The target was archaeal ribonuclease P protein component 1: MTWVNIIGKEARIIESSNPNMVGIQGRIIDETKKTLIIMGRKKLVIPKDTVNLMIDGRIFYGRELLGRPVERISRGDRR

The starting antibody Fv, numbered sequentially along its heavy (HC) and light (LC) chains: VH: QVQLVQSGAEVRKPGASVKVSCKASGDSFSDSAISWVRQAPGQGLEWMGSIIAGFSYKAYAQKFQGRVTITADESTSTAYMELSSLRSEDTAIYYCARMTANPFILGSWGKGTLVTVSS VL: DIQMTQSPSTLSASIGDRVTITCRASEGIISYLAWYQQKPGKAPKLLIYKASTLQSGAPSRFSGSGSGTDFTLTISSLQPDDFATYYCQQYFGKKSTFGGGTKLEIK

Predicted complex (target, then binder):
Amino acid sequence: MTWVNIIGKEARIIESSNPNMVGIQGRIIDETKKTLIIMGRKKLVIPKDTVNLMIDGRIFYGRELLGRPVERISRGDRR
Amino acid sequence: QVQLVQSGAEVRKPGASVKVSCKASGDSFSDSAISWVRQAPGQGLEWMGSIIAGFSYKAYAQKFQGRVTITADESTSTAYMELSSLRSEDTAIYYCARMTANPFILGSWGKGTLVTVSS
Amino acid sequence: DIQMTQSPSTLSASIGDRVTITCRASEGIISYLAWYQQKPGKAPKLLIYKASTLQSGAPSRFSGSGSGTDFTLTISSLQPDDFATYYCQQYFGKKSTFGGGTKLEIK
């Protein structure tokens, strides 16, 4: 369900292995296989597998966003 | 389309606690973000806190830290706000609101619950 | 916490006037700002989010502008239904805050 483009969407980190990341909000401007690039007050490089996010009102588990957009087409089940 | 139904008016004495409920209907409660906002008579809006049901995410305004507890019960699609050590200044209408495209944009609001604290 | 200073606290205006209400953040919030309208005895109603995006169903005479710390709500031609109290809200930080409100009254 995450094979659609998330670039340009608004995100907030809602859980993280680093507590200082919780609450950070910005626009997703790019991604790599293992990272999200989020523009808040400044550009932040966020390891996908360290966060869970709300992106445009939907919750995404960061580890389920691993890989390039095309490569993560798989199950849409996010329960 | 989502309706937020809040519990009825409450009267309490100073020093007591109150727990207000907010039941979501229409859409799934899972992954829902709920905020609590209060308004004292003749005063402005005060954000109290937010929770995302099913997640550890909770945030509280500094003013209420230590006195407010916000919880959610996914099985009943109900959020709760409990305020302890009540004072007359806590007399207010307490609103719950549900987020839409961003966790803290308050697109859907309950009708409010009047809590009166009087000696 | 990010403080929101809203001005004026009260504004008197006539039907047909162009009305401007301002909101200033104590630190940069990019464009994570919303505007709400509230009438007596009613819950607030969302008008604008992300500083300038008009909420579905809100009248087109409402517009928002600004970024960073300085934000403006404009009503291009005031209608009788617009006499209400208006609040800004920052939602950039983990802890949200509202401005103090602007009561818009008939002159």

All structures and binding outcomes described here were computed, and none was measured.

## Variant 1: Glycine exchanges

HC Ala101Gly/LC Gly28Ser altered two residues that hydrogen-bonded through their backbones, Ala101 in CDR-H3 to target Gly57 and Gly28 in CDR-L1 to target Arg41. Predicted affinity rose, and this variant became the parent. Both bonds persisted, so these contacts did not explain the gain. Glycine's flexibility may have eased the approach of CDR-H3 to the target backbone.

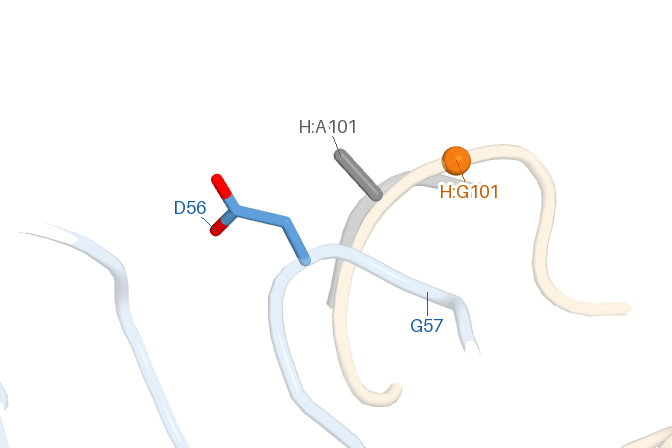
HC Ala101Gly near target Asp56 and Gly57, with the old side chain gray, the new one orange and the target blue. In every panel, a dashed line is a polar contact in that particular model; the discussion ignores those that don't recur across predictions.

## Variant 2: Four aromatics

HC Tyr57Phe/Phe104Tyr and LC Tyr91Leu/Phe92Tyr came together. Tyr57 had hydrogen-bonded to target Arg12 and lain against Arg12, Ile14 and Val22, while Phe104 also touched Arg12. The Tyr91 backbone bonded to target Arg12 and Gln25; Phe92 rested on Arg41 and bonded to Gln25 through its backbone.

Predicted affinity fell. Leu91 kept its bonds and Tyr104 added contact with Gln25, but Phe57 lost Arg12, Tyr92 lost Gln25, and HC Gly101 lost its bond to target Gly57. The thinner hydrogen-bond network probably outweighed the added packing.

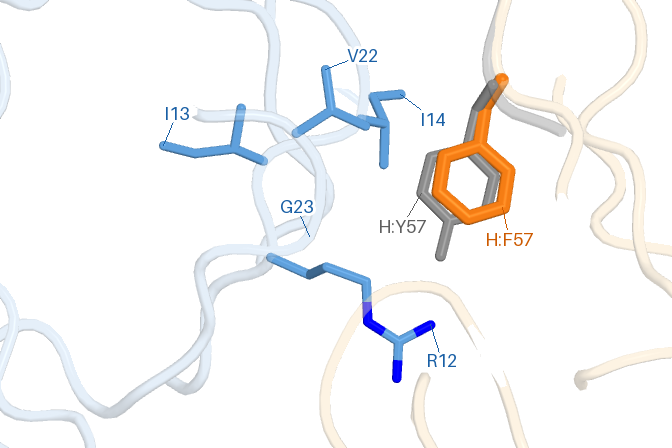
HC Tyr57Phe beside target Arg12, Ile14 and Val22.

## Variant 3: Larger side chains

HC Phe104Trp/LC Ile30Phe enlarged residues that touched target Arg12 and Gly40, respectively. The result was a steep fall in predicted affinity. Trp104 additionally reached target Met54 and Phe30 reached Arg41, but the backbone bonds from LC Ser28 to Arg41 and LC Phe92 to Gln25 disappeared. The extra bulk may have displaced the light-chain loops.

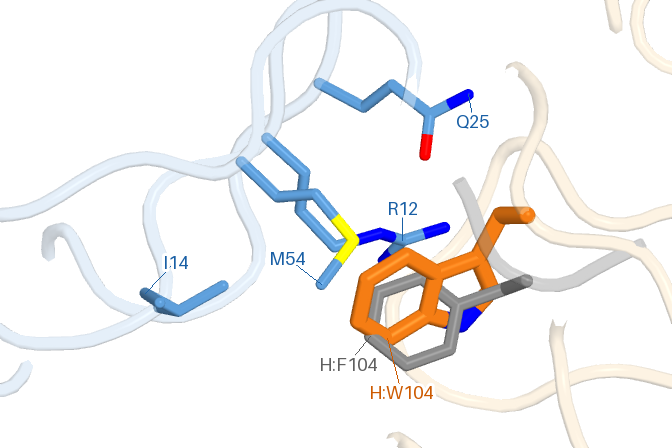
HC Phe104Trp among target Arg12, Ile14, Gln25 and Met54.

## Variant 4: Two phenylalanines

HC Phe55Leu/LC Phe92Asn replaced the CDR-H2 ring covering target Ile14, Glu15, Ile59 and Tyr61 and the CDR-L3 ring against target Arg41. Predicted affinity dropped sharply, and no reliable complex emerged. Asparagine would offer little surface to the arginine's hydrocarbon stem, though its effect could not be separated from that of Leu55.

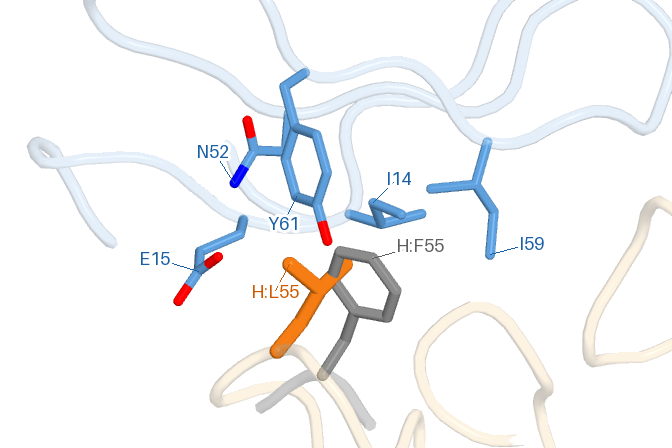
HC Phe55Leu near target Ile14, Glu15, Ile59 and Tyr61.

## Variant 5: Methionine and tyrosine

In HC Met99Leu/LC Tyr32Asn, the methionine had made no steady target contact, whereas the tyrosine had hydrogen-bonded to target Glu10 and packed against Glu10 and Gln25. A large fall in predicted affinity followed, with the binding geometry unresolved. Asparagine was probably too short to replace both the ring and its hydroxyl.

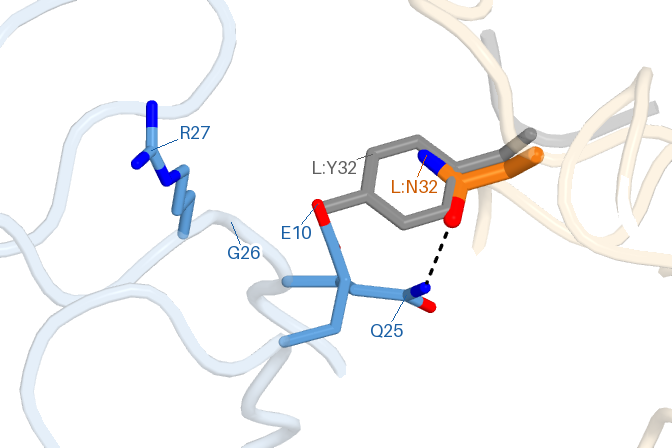
LC Tyr32Asn beside target Glu10 and Gln25.

## Variant 6: Two hydroxyls

HC Asp31Ser/LC Phe92Tyr changed the residues lying against target Ile59 and Arg41. The variant fell below the parent in predicted affinity. Ser31 only grazed target Met54 and Ile59. Tyr92 kept Arg41, but LC positions 91 and 92 lost their backbone bonds to Gln25, while LC Gly93 gained one. HC Tyr57 also lost its bond to Arg12. Both Phe92Tyr variants thus lacked the bond from position 92, suggesting that the hydroxyl shifted the loop.

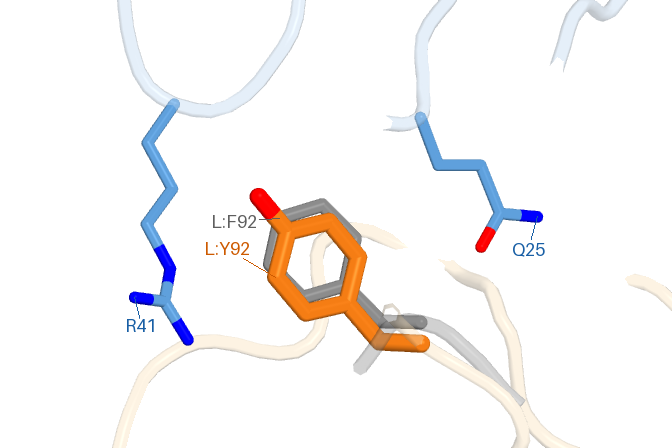
LC Phe92Tyr near target Gln25 and Arg41.

## Variant 7: Proline and leucine

HC Tyr57Pro/LC Ser28Leu replaced the ring spanning target Arg12, Ile14 and Val22 and the serine whose backbone held target Arg41. Predicted affinity fell heavily, leaving no trustworthy pose. Proline could not have covered the same surface and may have distorted CDR-H2.

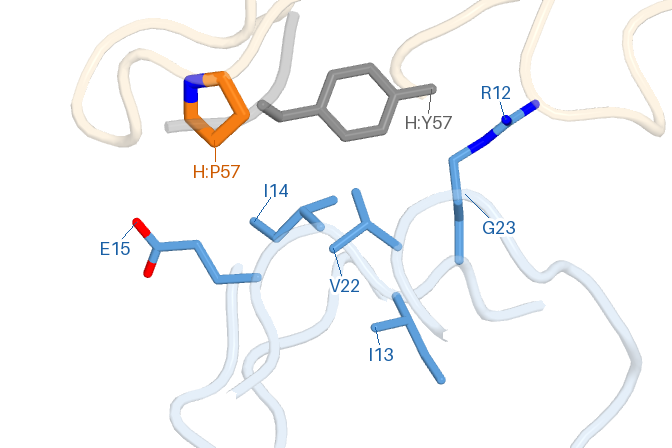
HC Tyr57Pro, overlaid on the parent's pose, near target Arg12, Ile14 and Val22.

## Variant 8: Both CDR3 loops

HC Met99Gly/Pro103Asp/Phe104Pro accompanied LC Lys94Gly. Met99 had lacked steady contact, Pro103 had brushed target Met54, Phe104 had packed against Arg12 and Lys94 against Gly23. There was a severe fall in predicted affinity, and the complex could not be modelled with confidence. Moving a proline and adding two glycines plausibly reshaped both loops while removing nonpolar surface.

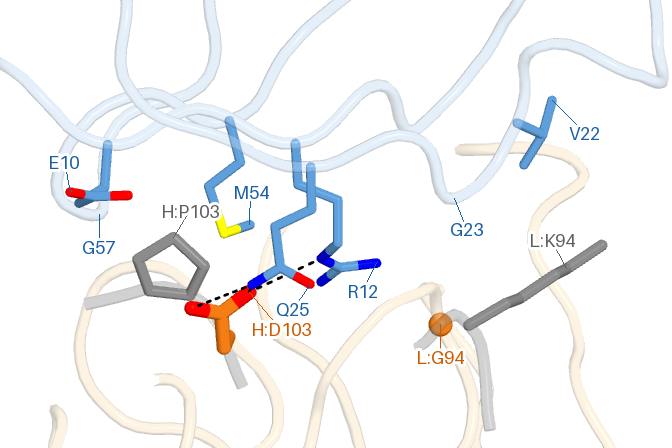
HC Pro103Asp and LC Lys94Gly with target Arg12, Gly23 and Met54.

## Variant 9: Redistributed charge

HC Asp31Gly/Phe55Lys/Pro103Asp and LC Ile30Ser altered contacts with target Ile59, the patch around Ile14, Met54 and Gly40, in that order. Predicted affinity fell far below the parent's. Lys55 touched target Glu15 and Ile59 and hydrogen-bonded to Tyr61, but Gly31 and Asp103 made only glancing contacts, and Ser30 none that lasted. The backbone bonds to target Gln25 shifted from LC Tyr91 and Phe92 to Gly93. One new side-chain bond apparently could not repay the lost packing.

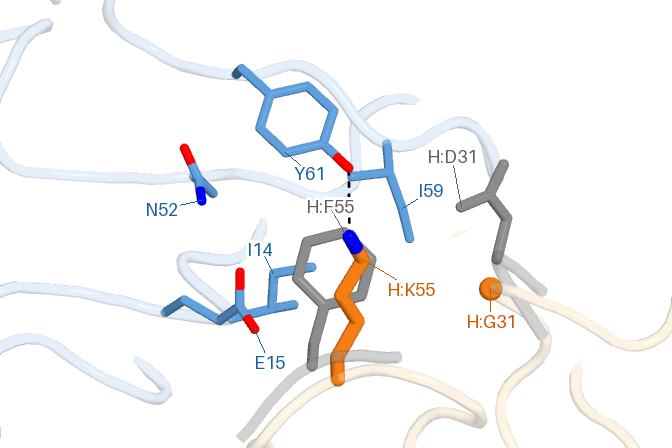
HC Phe55Lys and Asp31Gly near target Ile14, Glu15, Ile59 and Tyr61.

## Variant 10: Two heavy-chain loops

HC Tyr57Arg/Asn102Tyr exchanged the tyrosine on target Arg12, Ile14 and Val22 and an asparagine that skimmed target Gly57. Predicted affinity declined steeply, and the antibody's placement was uncertain. Arg57 would have brought positive charge close to Arg12 and two hydrophobic residues, a likely mismatch.

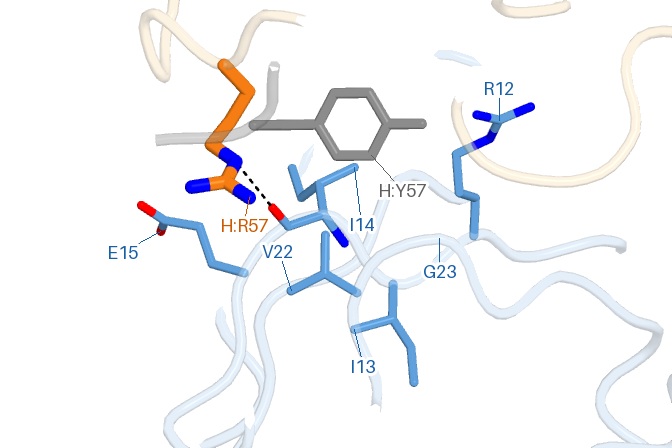
HC Tyr57Arg facing target Arg12, Ile14 and Val22.

## Variant 11: Tryptophans and lysines

HC Asp31Trp/Ser56Lys/Gly101Lys was combined with LC Glu27Trp. Asp31 had touched target Ile59, Ser56 had bonded to Glu15 through both backbone and side chain, Gly101 had bonded to Gly57, and Glu27 had formed a salt bridge with Arg41. The mutations brought a large fall in predicted affinity and no dependable structure. Trp27 could not preserve the charge pair, and long lysines may have crowded the close hydrogen bonds.

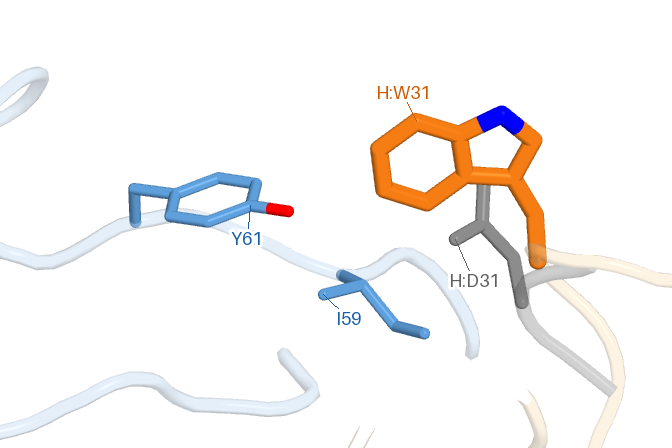
HC Asp31Trp beside target Ile59 and Tyr61.

## Variant 12: Branched residues and a proline

HC Ala53Pro/Phe55Val/Pro103Ile came with LC Ser96Thr. Neither Ala53 nor Ser96 had steadily touched the target; Phe55 had covered target Ile14, Glu15, Ile59 and Tyr61, and Pro103 had barely reached Met54.

Predicted affinity rose, making this the new parent. Ile103 packed against target Met54, HC Met99 met Gly57, and LC Lys94 hydrogen-bonded to the Asn20 backbone. Val55 retained only Glu15, HC Tyr57 lost Arg12, and Pro53 and Thr96 made no steady contact. A closer hydrophobic fit around Met54 may have driven the gain, although no mutation was isolated. The Phe55 ring was evidently dispensable in this combination.

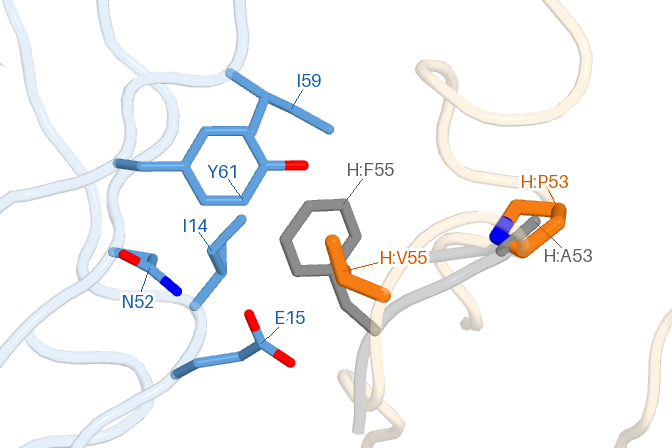
HC Phe55Val and Ala53Pro near target Ile14, Glu15, Ile59 and Tyr61.

## Variant 13: Tyrosines and charges

HC Ser30Arg/Tyr57Met joined LC Glu27Gly/Tyr32Trp. Ser30 had no steady partner, but Tyr57 lay on target Ile14 and Val22, Glu27 paired with Arg41, and Tyr32 engaged Glu10 and Gln25. Predicted affinity plunged, with no convincing pose. Removing the salt bridge and the hydroxyl that served Glu10 probably weakened two light-chain anchors at once.

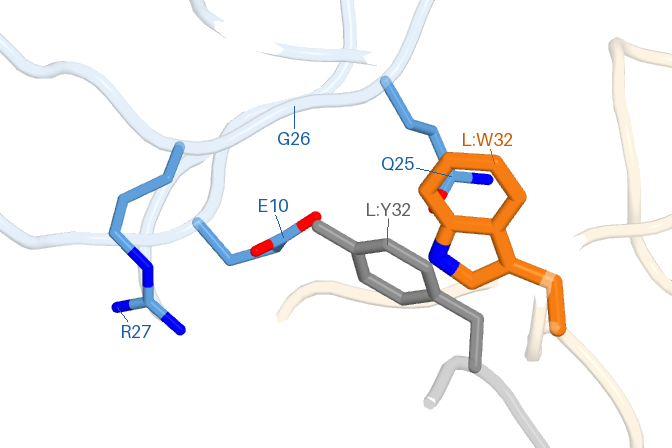
LC Tyr32Trp near target Glu10 and Gln25.

## Variant 14: Within CDR-L3

LC Phe92Pro/Lys94Gly replaced the residue contacting target Gln25 and Arg41 and the one contacting Asn20 and Gly23. The fall in predicted affinity was large, and the interface could not be defined. Proline lacks an amide hydrogen and restricts the backbone, while glycine loosens it, so the pair may have disrupted a loop that bound largely through its main chain.

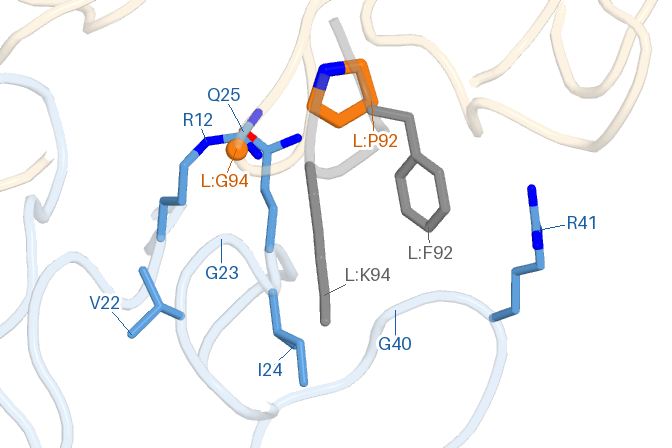
LC Lys94Gly and Phe92Pro, overlaid on the parent's pose, near target Gly23, Gln25 and Arg41.

## Variant 15: CDR1 loops and a reversion

HC Ser30Asn/Gly101Ala was paired with LC Ser28Arg/Tyr32Phe. Ser30 had lacked steady contact; Gly101, Ser28 and Tyr32 had hydrogen-bonded to target Gly57, Arg41 and Glu10, respectively.

Predicted affinity fell, and all three bonds were lost. Phe32 still packed against Glu10 and Gln25, and Asn30 grazed target Ile59, but LC Glu27 and Ile30 lost their packing on Arg41 and Gly40. Repulsion between Arg28 and target Arg41 may have pushed CDR-L1 away. Alanine at 101 had supported its bond in the starting design, so its methyl alone was an incomplete explanation.

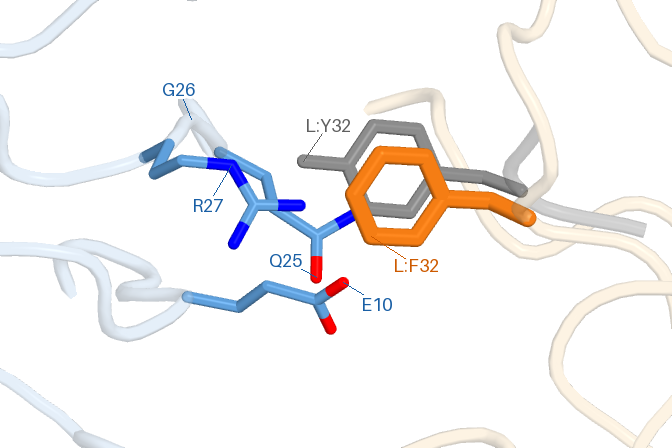
LC Tyr32Phe beside target Glu10 and Gln25.

## Variant 16: Polar replacements

HC Ile103Asn/LC Phe92Asp replaced the hydrophobic partners of target Met54 and Arg41. A sharp fall in predicted affinity resulted. Asp92 formed a salt bridge with Arg41 but lost the packing and the backbone bond to Gln25. Asn103 left Met54, and HC Met99, Gly101 and Asn102 lost contacts with target Gly57 or Gln25. The new charge pair seemingly could not compensate for the loosening of CDR-H3 and loss of the ring.

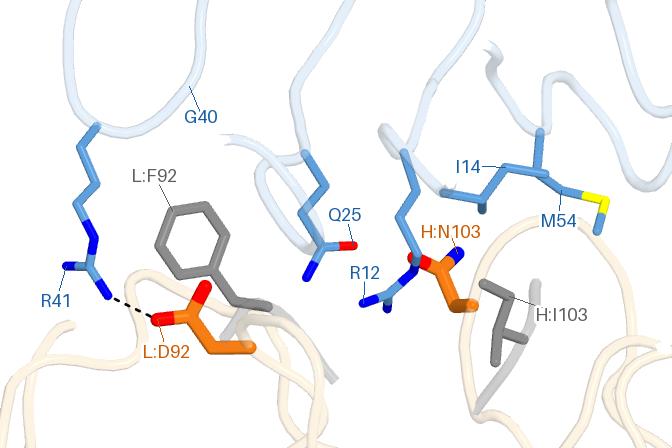
HC Ile103Asn and LC Phe92Asp with target Arg12, Gln25, Arg41 and Met54.

## Variant 17: Basic and aliphatic residues

HC Tyr57Arg/Ile103Lys and LC Ile30Val/Phe92Leu changed the residues resting on target Ile14 and Val22, Met54, Gly40 and Arg41, respectively. Predicted affinity again fell steeply, without a credible complex. Placing two positive charges on hydrophobic surfaces near target Arg12 was a likelier cause than the milder light-chain mutations.

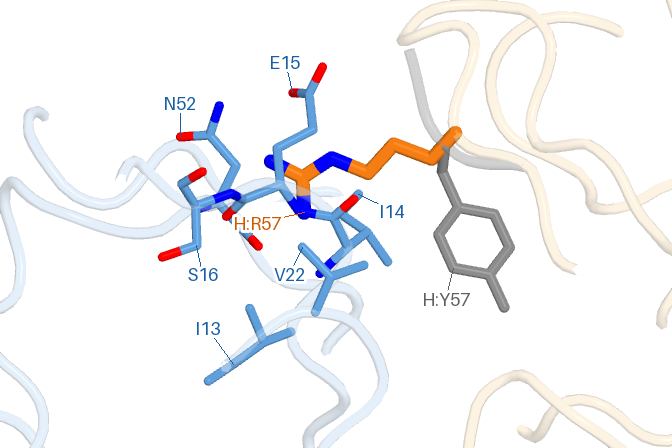
HC Tyr57Arg, overlaid on the parent's pose, near target Ile14 and Val22.

## What the predictions favored

Variant 12 was the best overall, with a confidently modelled interface and predicted affinity far above the start. It carried HC Ala53Pro/Phe55Val/Ala101Gly/Pro103Ile and LC Gly28Ser/Ser96Thr.

Final sequence: VH: QVQLVQSGAEVRKPGASVKVSCKASGDSFSDSAISWVRQAPGQGLEWMGSIIPGVSYKAYAQKFQGRVTITADESTSTAYMELSSLRSEDTAIYYCARMTGNIFILGSWGKGTLVTVSS VL: DIQMTQSPSTLSASIGDRVTITCRASESIISYLAWYQQKPGKAPKLLIYKASTLQSGAPSRFSGSGSGTDFTLTISSLQPDDFATYYCQQYFGKKTTFGGGTKLEIK

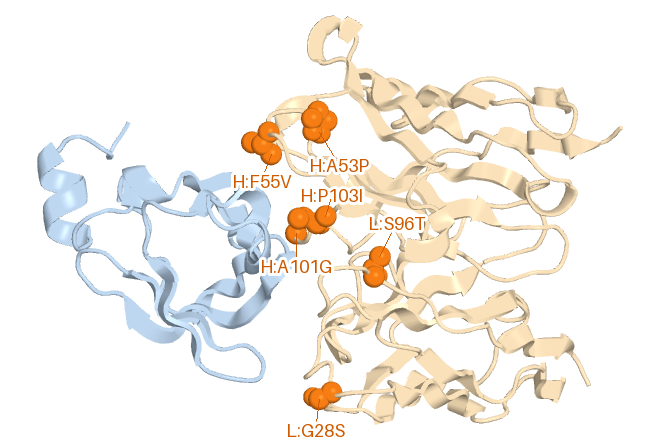
The final complex, with the target pale blue, the binder pale orange and the mutated side chains as orange spheres.

Because mutations always came in groups, individual preferences remained inferences. On the HC, the predictions favored a hydrophobic residue at 103 against target Met54, tyrosine at 57 over Ile14 and Val22, and phenylalanine at 104 against Arg12. Small residues suited the close hydrogen bonds from Ser56 to target Glu15 and from Gly101 to target Gly57. Valine sufficed at 55 alongside its companion mutations.

On the LC, they favored acidic Glu27, small Ser28 and aromatic Phe92 around target Arg41, with Ile30 against Gly40. Tyr32 supplied a ring and a hydroxyl for target Glu10, and Lys94 reached the Asn20 backbone. The main chain of LC residues 91 to 93 held target Arg12 and Gln25.

The changes to avoid were polar or charged residues at HC 103, positive charge near the target's arginines, replacement of LC Phe92, and added bulk or backbone changes that cost existing hydrogen bonds.